User: The target is a bacterial Fe-S cluster protein: MDDLYRELIIERYKMPHHRGILEPHDISFEDENPLCGDRIRIDLRVAEDGTITEAAFSGHGCAISQAAADLLIESILGKPIEEVKALGRQDILDLLGFEELGPVRIKCALLPLKVLKAGVYGLRHHDSEILSEES

The starting design is an 80-residue minibinder: HYSEREIREFFEERKEYYENAGFNLEQEGWLVAAEVVAYRGRSRERAEQYEEIAYVFAEIFGFSDEDVERMKRRAEELMQ

Backbone model:
């Protein structure tokens, strides 16, 4: 039985560093995990050169999904938005400090990454308007 | 691979902490029950382990055996 609520998880659940609504934003996406009803929104500001300059998450969910959202946002600040596309399951496990999670809990942990990637890929549909000075 | 006694001790030692942290214990119980169903066909050992965890969790945090069975049935419906 793994310690799902190790000190890091509890700290980020109770005292997140990046919870909030970011307005204005360049990217905003929100989704839910239908198994448990967790709901995560992620907002980003992206500089002209593609650097993520500001980010926040909001919503509700289990401690794992909330901590994963906070840690994920912290890990991407100051980095090129293109690096988000390379993030995957192992990166989320590394952020949380887990070697593995069960098939249900992993979906809780991955929800913020799913939201972040959906927002970034959705931006690719519209990014010439959003990321250009003429947007 | 934990005995019932080990699972009980784990939750008993942490019960007050979880309750004071404001965790959604109904959601946590649901997630444990859903792991039972998710491990079926993947690992009989882990499915059996999570089933024992689900019932001990329910006992300690004030849910019934019927609640556990209902949550497992719901998970079966959602995971098909």
């Amino acid at each position: 039985m793994d310690d799902l609520y190790r000190e890091l998880i509890i700290e980020r659940y109770k005292m997140p560093h990046h919870r909030g609504i970011l307005e204005p934003h360049d990217i905003s996406f929100e989704d839910e995990n239908p198994l448990c009803g967790d709901r995560i929104r992620i907002d980003l500001r992206v500089a002209e050169d593609g650097t993520i300059t500001e980010a926040a998450f909001s919503g509700h969910g289990c401690a794992i999904s909330q901590a994963a959202a906070d840690l994920l946002i912290e890990s991407i600040l100051g980095k090129p938005i293109e690096e988000v596309k390379a993030l995957g399951r192992q990166d989320i496990l590394d952020l949380l400090g887990f070697e593995e999670l069960g098939p249900v809990r992993i979906k809780c942990a991955l929800l913020p990454l799913k939201v972040l990637k959906a927002g970034v890929y959705g931006l690719r549909h519209h990014d010439s308007e959003i990321l250009s000075e003429e947007s | 691979h934990y005995s019932e006694r080990e699972i009980r001790e784990f939750f008993e030692e942490r019960k007050e902490y979880y309750e004071n942290a404001g965790f959604n214990l109904e959601q946590e119980g649901w997630l444990v029950a859903a792991e039972v169903v998710a491990y079926r066909g993947r690992s009989r050992e882990r499915a059996e382990q999570y089933e024992e965890i689900a019932y001990v969790f329910a006992e300690i945090f004030g849910f019934s055996d019927e609640d556990v069975e209902r949550m497992k049935r719901r998970a079966e419906e959602l995971m098909q």

Where do they meet?

Advisor: The binder's second helix lies against the target's Cys36 and Cys62 loops and its stretch from Gly102 to Cys108. The first helix and following loop cover target Met1, Tyr5, Ile10 and Tyr13. All structures and binding effects here are computed predictions, not measurements.

User: Each step is compared with the reference, the best design so far. Binder Gln27, in helix 2, hydrogen-bonds to target Asp38 and the Cys36 backbone and touches Cys62. How does Q27R alter recognition of the target?

Advisor: Predicted recognition worsens sharply, and no reliable binding arrangement emerges. Arginine may be too long to reproduce glutamine's hydrogen bonds.

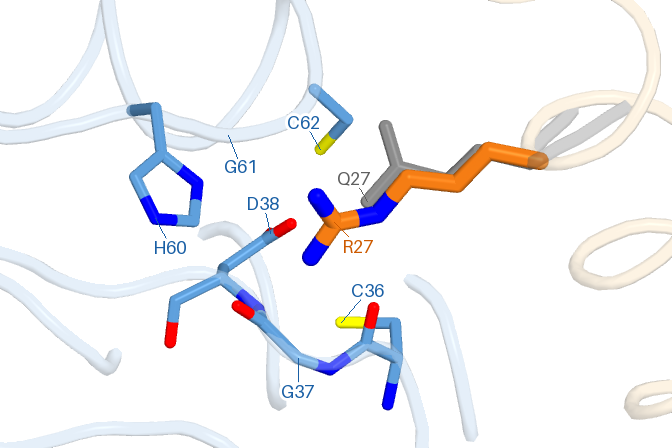
Q27R overlaid on the reference pose, with the old side chain gray, the new one orange and target residues, including Cys36, Asp38 and Cys62, blue. In every panel, a dashed line is a polar contact in that particular model; the text follows the consensus of the predictions, so the two can differ.

User: Binder Glu35, in helix 2, touches target Gly102 and Val104 and hydrogen-bonds to the Val104 and Arg105 backbone. Characterise the effect of E35K.

Advisor: Very unfavourable: modelled binding suffers, and the binder's placement becomes uncertain. A carboxylate can accept hydrogen bonds from backbone amides and lysine cannot, which probably explains the loss.

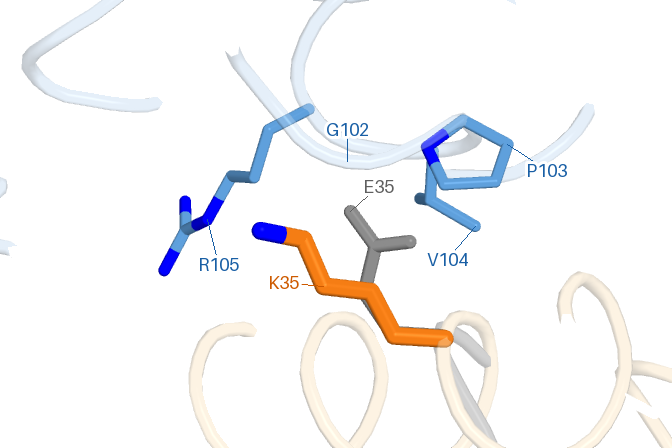
E35K overlaid on the reference pose, beside target Gly102 to Arg105.

User: Binder Leu31, also in helix 2, nestles among target Cys36, Cys62, Arg105 and Cys108. What does L31Q do to binding?

Advisor: It greatly weakens predicted binding, leaving no dependable pose. This cysteine-lined patch seems to need a nonpolar side chain.

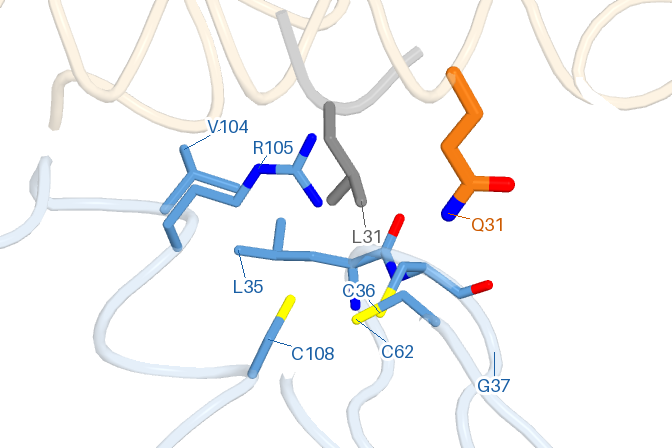
L31Q overlaid on the reference pose, among target Cys36, Cys62, Arg105 and Cys108.

User: Next door, binder Trp30 hydrogen-bonds to the backbone of target Leu35. Does W30Y make the association less stable?

Advisor: No, the association is predicted to become more stable, and this variant becomes the reference. Tyrosine makes the same backbone bond. Its smaller ring may fit more easily, but the contacts alone do not explain the gain.

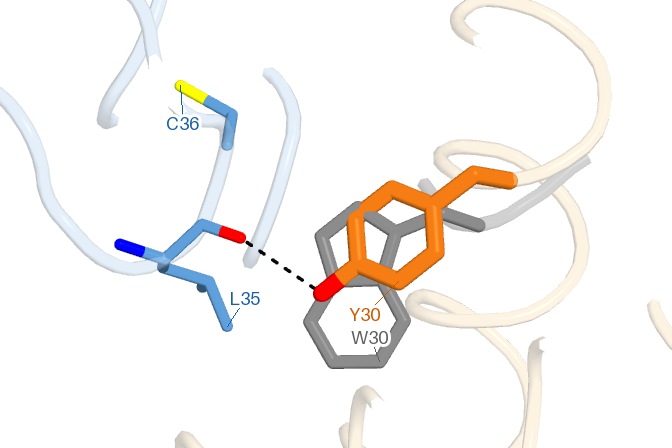
W30Y beside target Leu35 and Cys36.

User: Returning to binder Leu31 among the target's cysteines, how does L31D affect the thermodynamic favourability of binding?

Advisor: Computed favourability drops steeply, with no trustworthy pose. Burying a charge is costly, and both aspartate and glutamine point to a need for hydrophobic packing here.

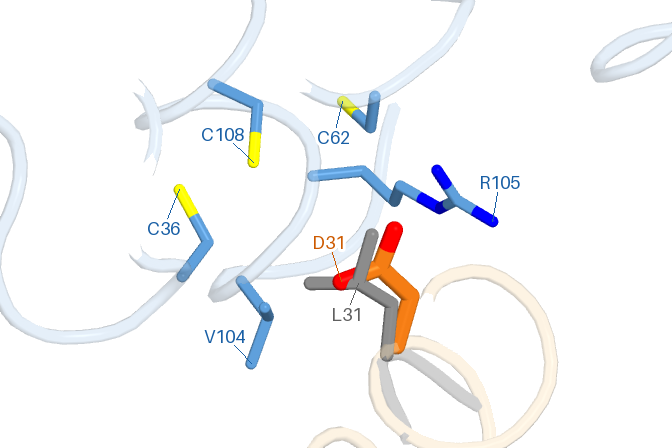
L31D overlaid on the reference pose, among target Cys36, Cys62, Arg105 and Cys108.

User: Binder Phe10, in helix 1, rests against target Met1. How does F10D alter recognition?

Advisor: Modelled recognition becomes far worse, and the complex is poorly defined. A small, charged side chain probably cannot replace the ring's packing against methionine.

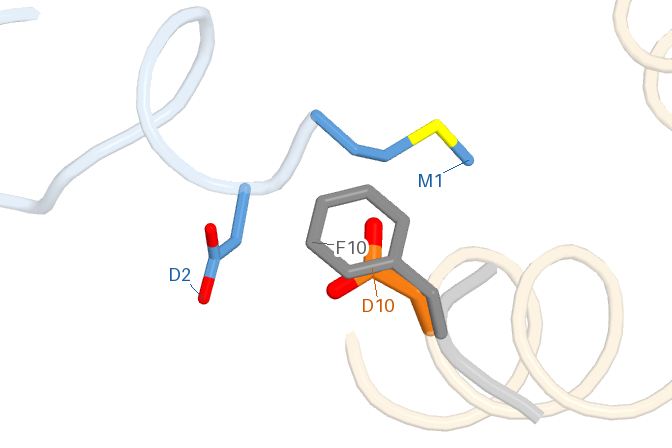
F10D overlaid on the reference pose, near target Met1 and Asp2.

User: F10W puts a larger aromatic ring at that same contact with target Met1. Characterise its effect.

Advisor: Strongly unfavourable: expected binding suffers, again without a reliable pose. Aromatic character is evidently not enough, and the two substitutions suggest that phenylalanine's size and shape matter.

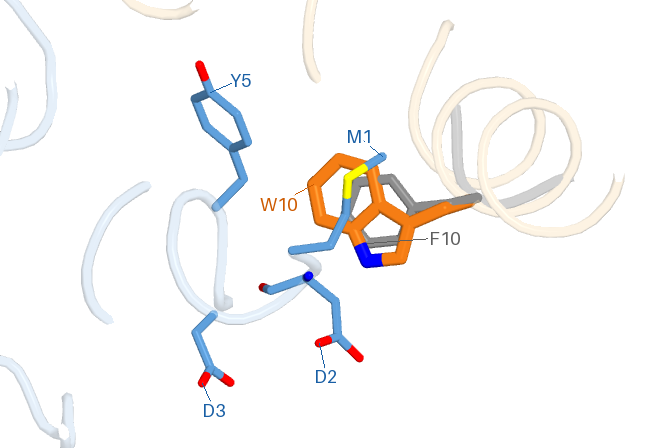
F10W overlaid on the reference pose, near target Met1, Asp2, Asp3 and Tyr5.

User: Binder Tyr39, in helix 2, lies over target Gly102 and Pro103. What does Y39F do to binding?

Advisor: It weakens predicted binding severely, and the binder cannot be placed with confidence. Only a hydroxyl is removed, and it has no apparent hydrogen bond to the target, so the contacts leave this unexplained.

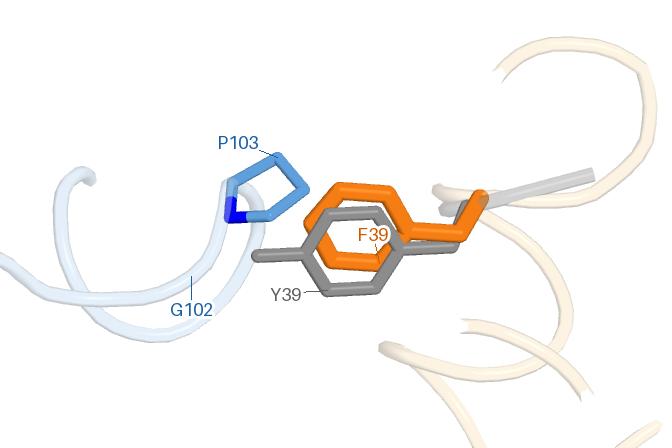
Y39F overlaid on the reference pose, beside target Gly102 and Pro103.

User: Binder Gly22, in the loop after helix 1, just grazes target Tyr13. Does G22I make the association less stable?

Advisor: Yes, much less stable in the prediction, with no convincing arrangement. The loop may need a backbone conformation that glycine allows and branched isoleucine resists.

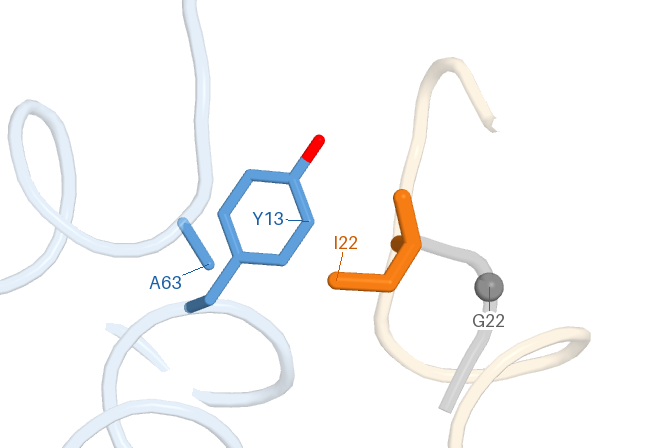
G22I near target Tyr13 and Ala63.

User: Binder Ala34, in helix 2, sits against target Val104. How does A34R affect the favourability of binding?

Advisor: Computed favourability falls a long way, and the pose is uncertain. There is probably too little room for a long, charged side chain where a methyl group fits.

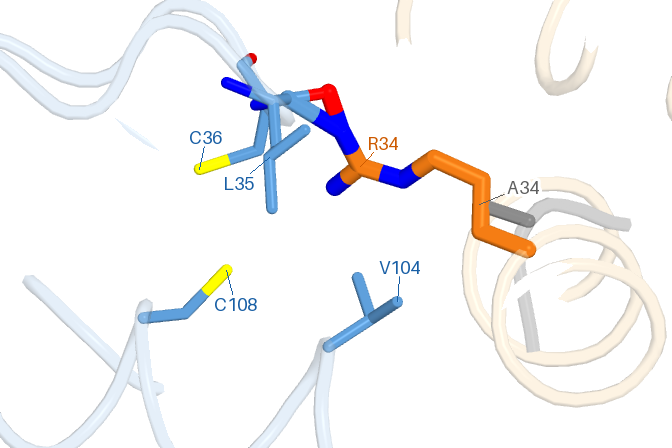
A34R among target Leu35, Cys36, Val104 and Cys108.

User: Binder Tyr18, in helix 1, touches target Tyr5 and Ile10. How does Y18M alter recognition?

Advisor: Predicted recognition improves, so Y18M joins W30Y in the reference. Methionine keeps only the contact with target Tyr5, but binder Phe10 and Phe11 now reach that ring too. A flexible side chain may let these neighbours gather around it.

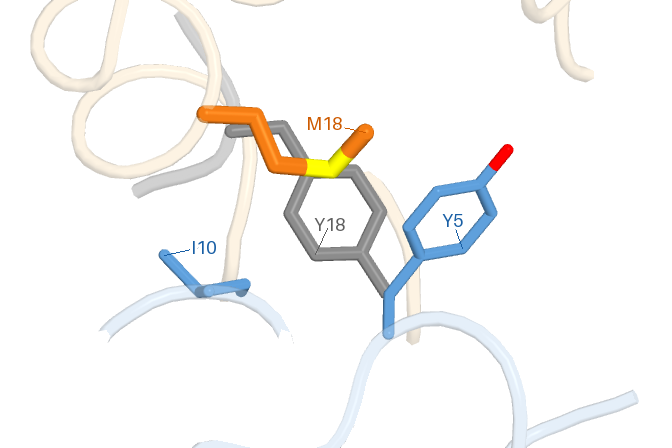
Y18M beside target Tyr5 and Ile10.

User: Binder Val32, in helix 2, makes only glancing contact with target Arg105. Characterise the effect of V32K.

Advisor: Favourable: modelled binding improves, and the mutation is carried into the reference. Lysine hydrogen-bonds to target Tyr5, which may outweigh its closeness to the positively charged Arg105.

Other shifts could contribute. Binder Tyr2 gains a hydrogen bond to the target's Met1 backbone, and binder Tyr30 settles against target Leu35. Meanwhile, binder Phe10, Phe11 and Glu28 lose contacts with target Asp2, Tyr5 and the Ala63 backbone, respectively.

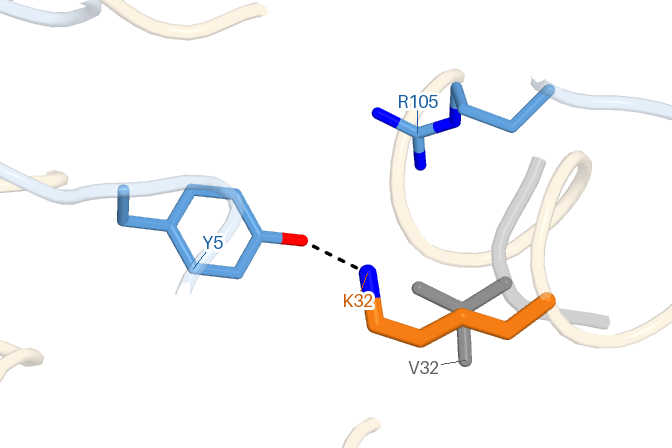
V32K beside target Tyr5 and Arg105.

User: In this reference, binder Gln27 hydrogen-bonds to target Asp38 and the backbones of both Cys36 and Cys62. What does Q27R do to binding here?

Advisor: It weakens predicted binding. This time arginine forms a salt bridge with target Asp38 and lies against Gly61 and Cys62, but the backbone bonds disappear. The charge pair apparently does not make up for them.

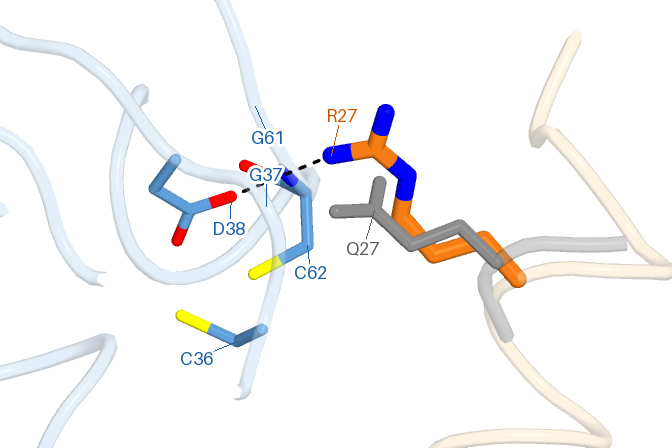
Q27R among target Cys36, Asp38, Gly61 and Cys62.

User: Binder Asn24, in the loop before helix 2, brushes target Tyr13. Does N24Y make the association less stable?

Advisor: Yes, the modelled association is far less stable. The new ring contacts target Tyr13 and Ala63, but the binder shifts, and its Phe23 loses target Tyr5, Ile10 and Ala63. The added packing seems to come at the expense of a more valuable neighbour.

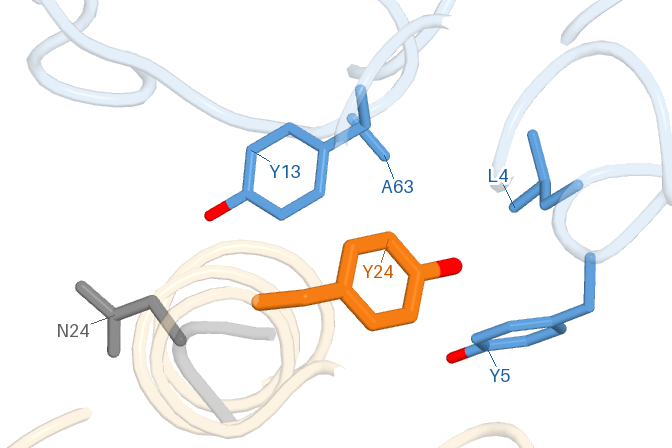
N24Y near target Tyr5, Tyr13 and Ala63.

User: Q27L places leucine where the binder's glutamine bonds to target Cys36, Asp38 and Cys62. How is the favourability of binding affected?

Advisor: It goes down sharply in the prediction. Leucine touches target Gly61 and Cys62 but makes no hydrogen bonds. Binder Glu28 regains its bond to the target's Ala63 backbone, and binder Tyr30 moves its packing from target Leu35 to Cys36. As with arginine, losing glutamine's hydrogen bonds is the likely cost.

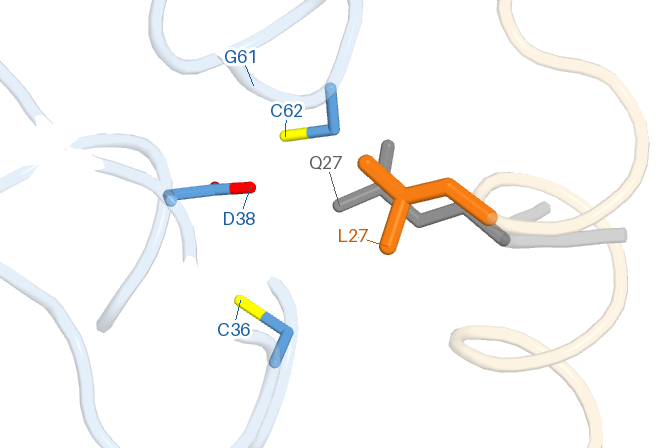
Q27L among target Cys36, Asp38, Gly61 and Cys62.

User: Binder Met79, in helix 4, leans on target Leu35. How does M79H alter recognition?

Advisor: Predicted recognition worsens. Histidine keeps no consistent contact with the target, probably because it is shorter and more polar than methionine.

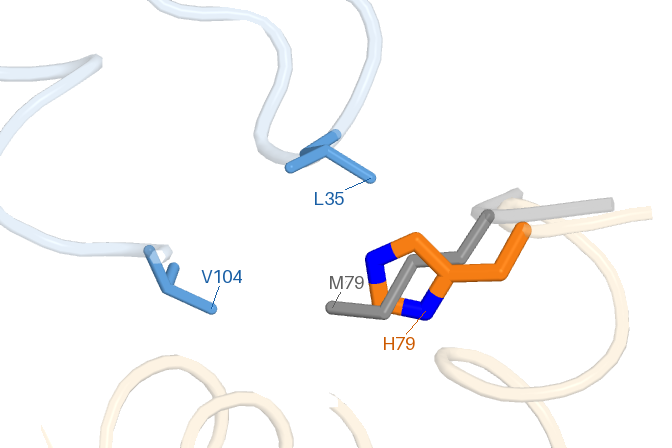
M79H near target Leu35 and Val104.

User: Which design comes out best overall?

Advisor: The one carrying Y18M/W30Y/V32K, whose predicted binding is far better than the starting design's: HYSEREIREFFEERKEYMENAGFNLEQEGYLKAAEVVAYRGRSRERAEQYEEIAYVFAEIFGFSDEDVERMKRRAEELMQ

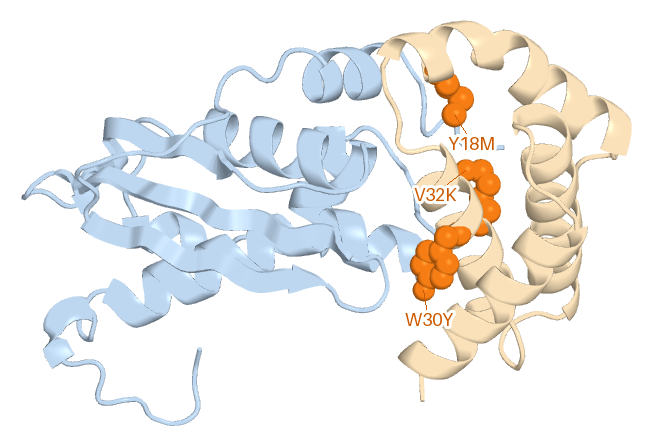
The whole complex, with the target pale blue, the binder pale orange and the Y18M/W30Y/V32K side chains as orange spheres.

User: What does this target want from a binder?

Advisor: The predictions favour a second helix that combines close packing with hydrogen bonds to the target's backbone. On the binder, that means glutamine at 27 for the cysteine loops, hydrophobic leucine at 31, small alanine at 34 and glutamate at 35 for the backbone of target Val104 and Arg105. Tyrosine is preferred at binder positions 30 and 39, for less clear reasons.

Around target Met1 and Tyr5, the predictions favour binder Phe10, flexible Met18 and hydrogen-bonding Lys32, while binder Met79 supplies a nonpolar partner for target Leu35.

They disfavour polar residues at binder position 31, charge reversal at 35, bulky replacements at 22, 24 or 34, aspartate or tryptophan at 10, and trading Gln27's backbone hydrogen bonds for a salt bridge or packing alone.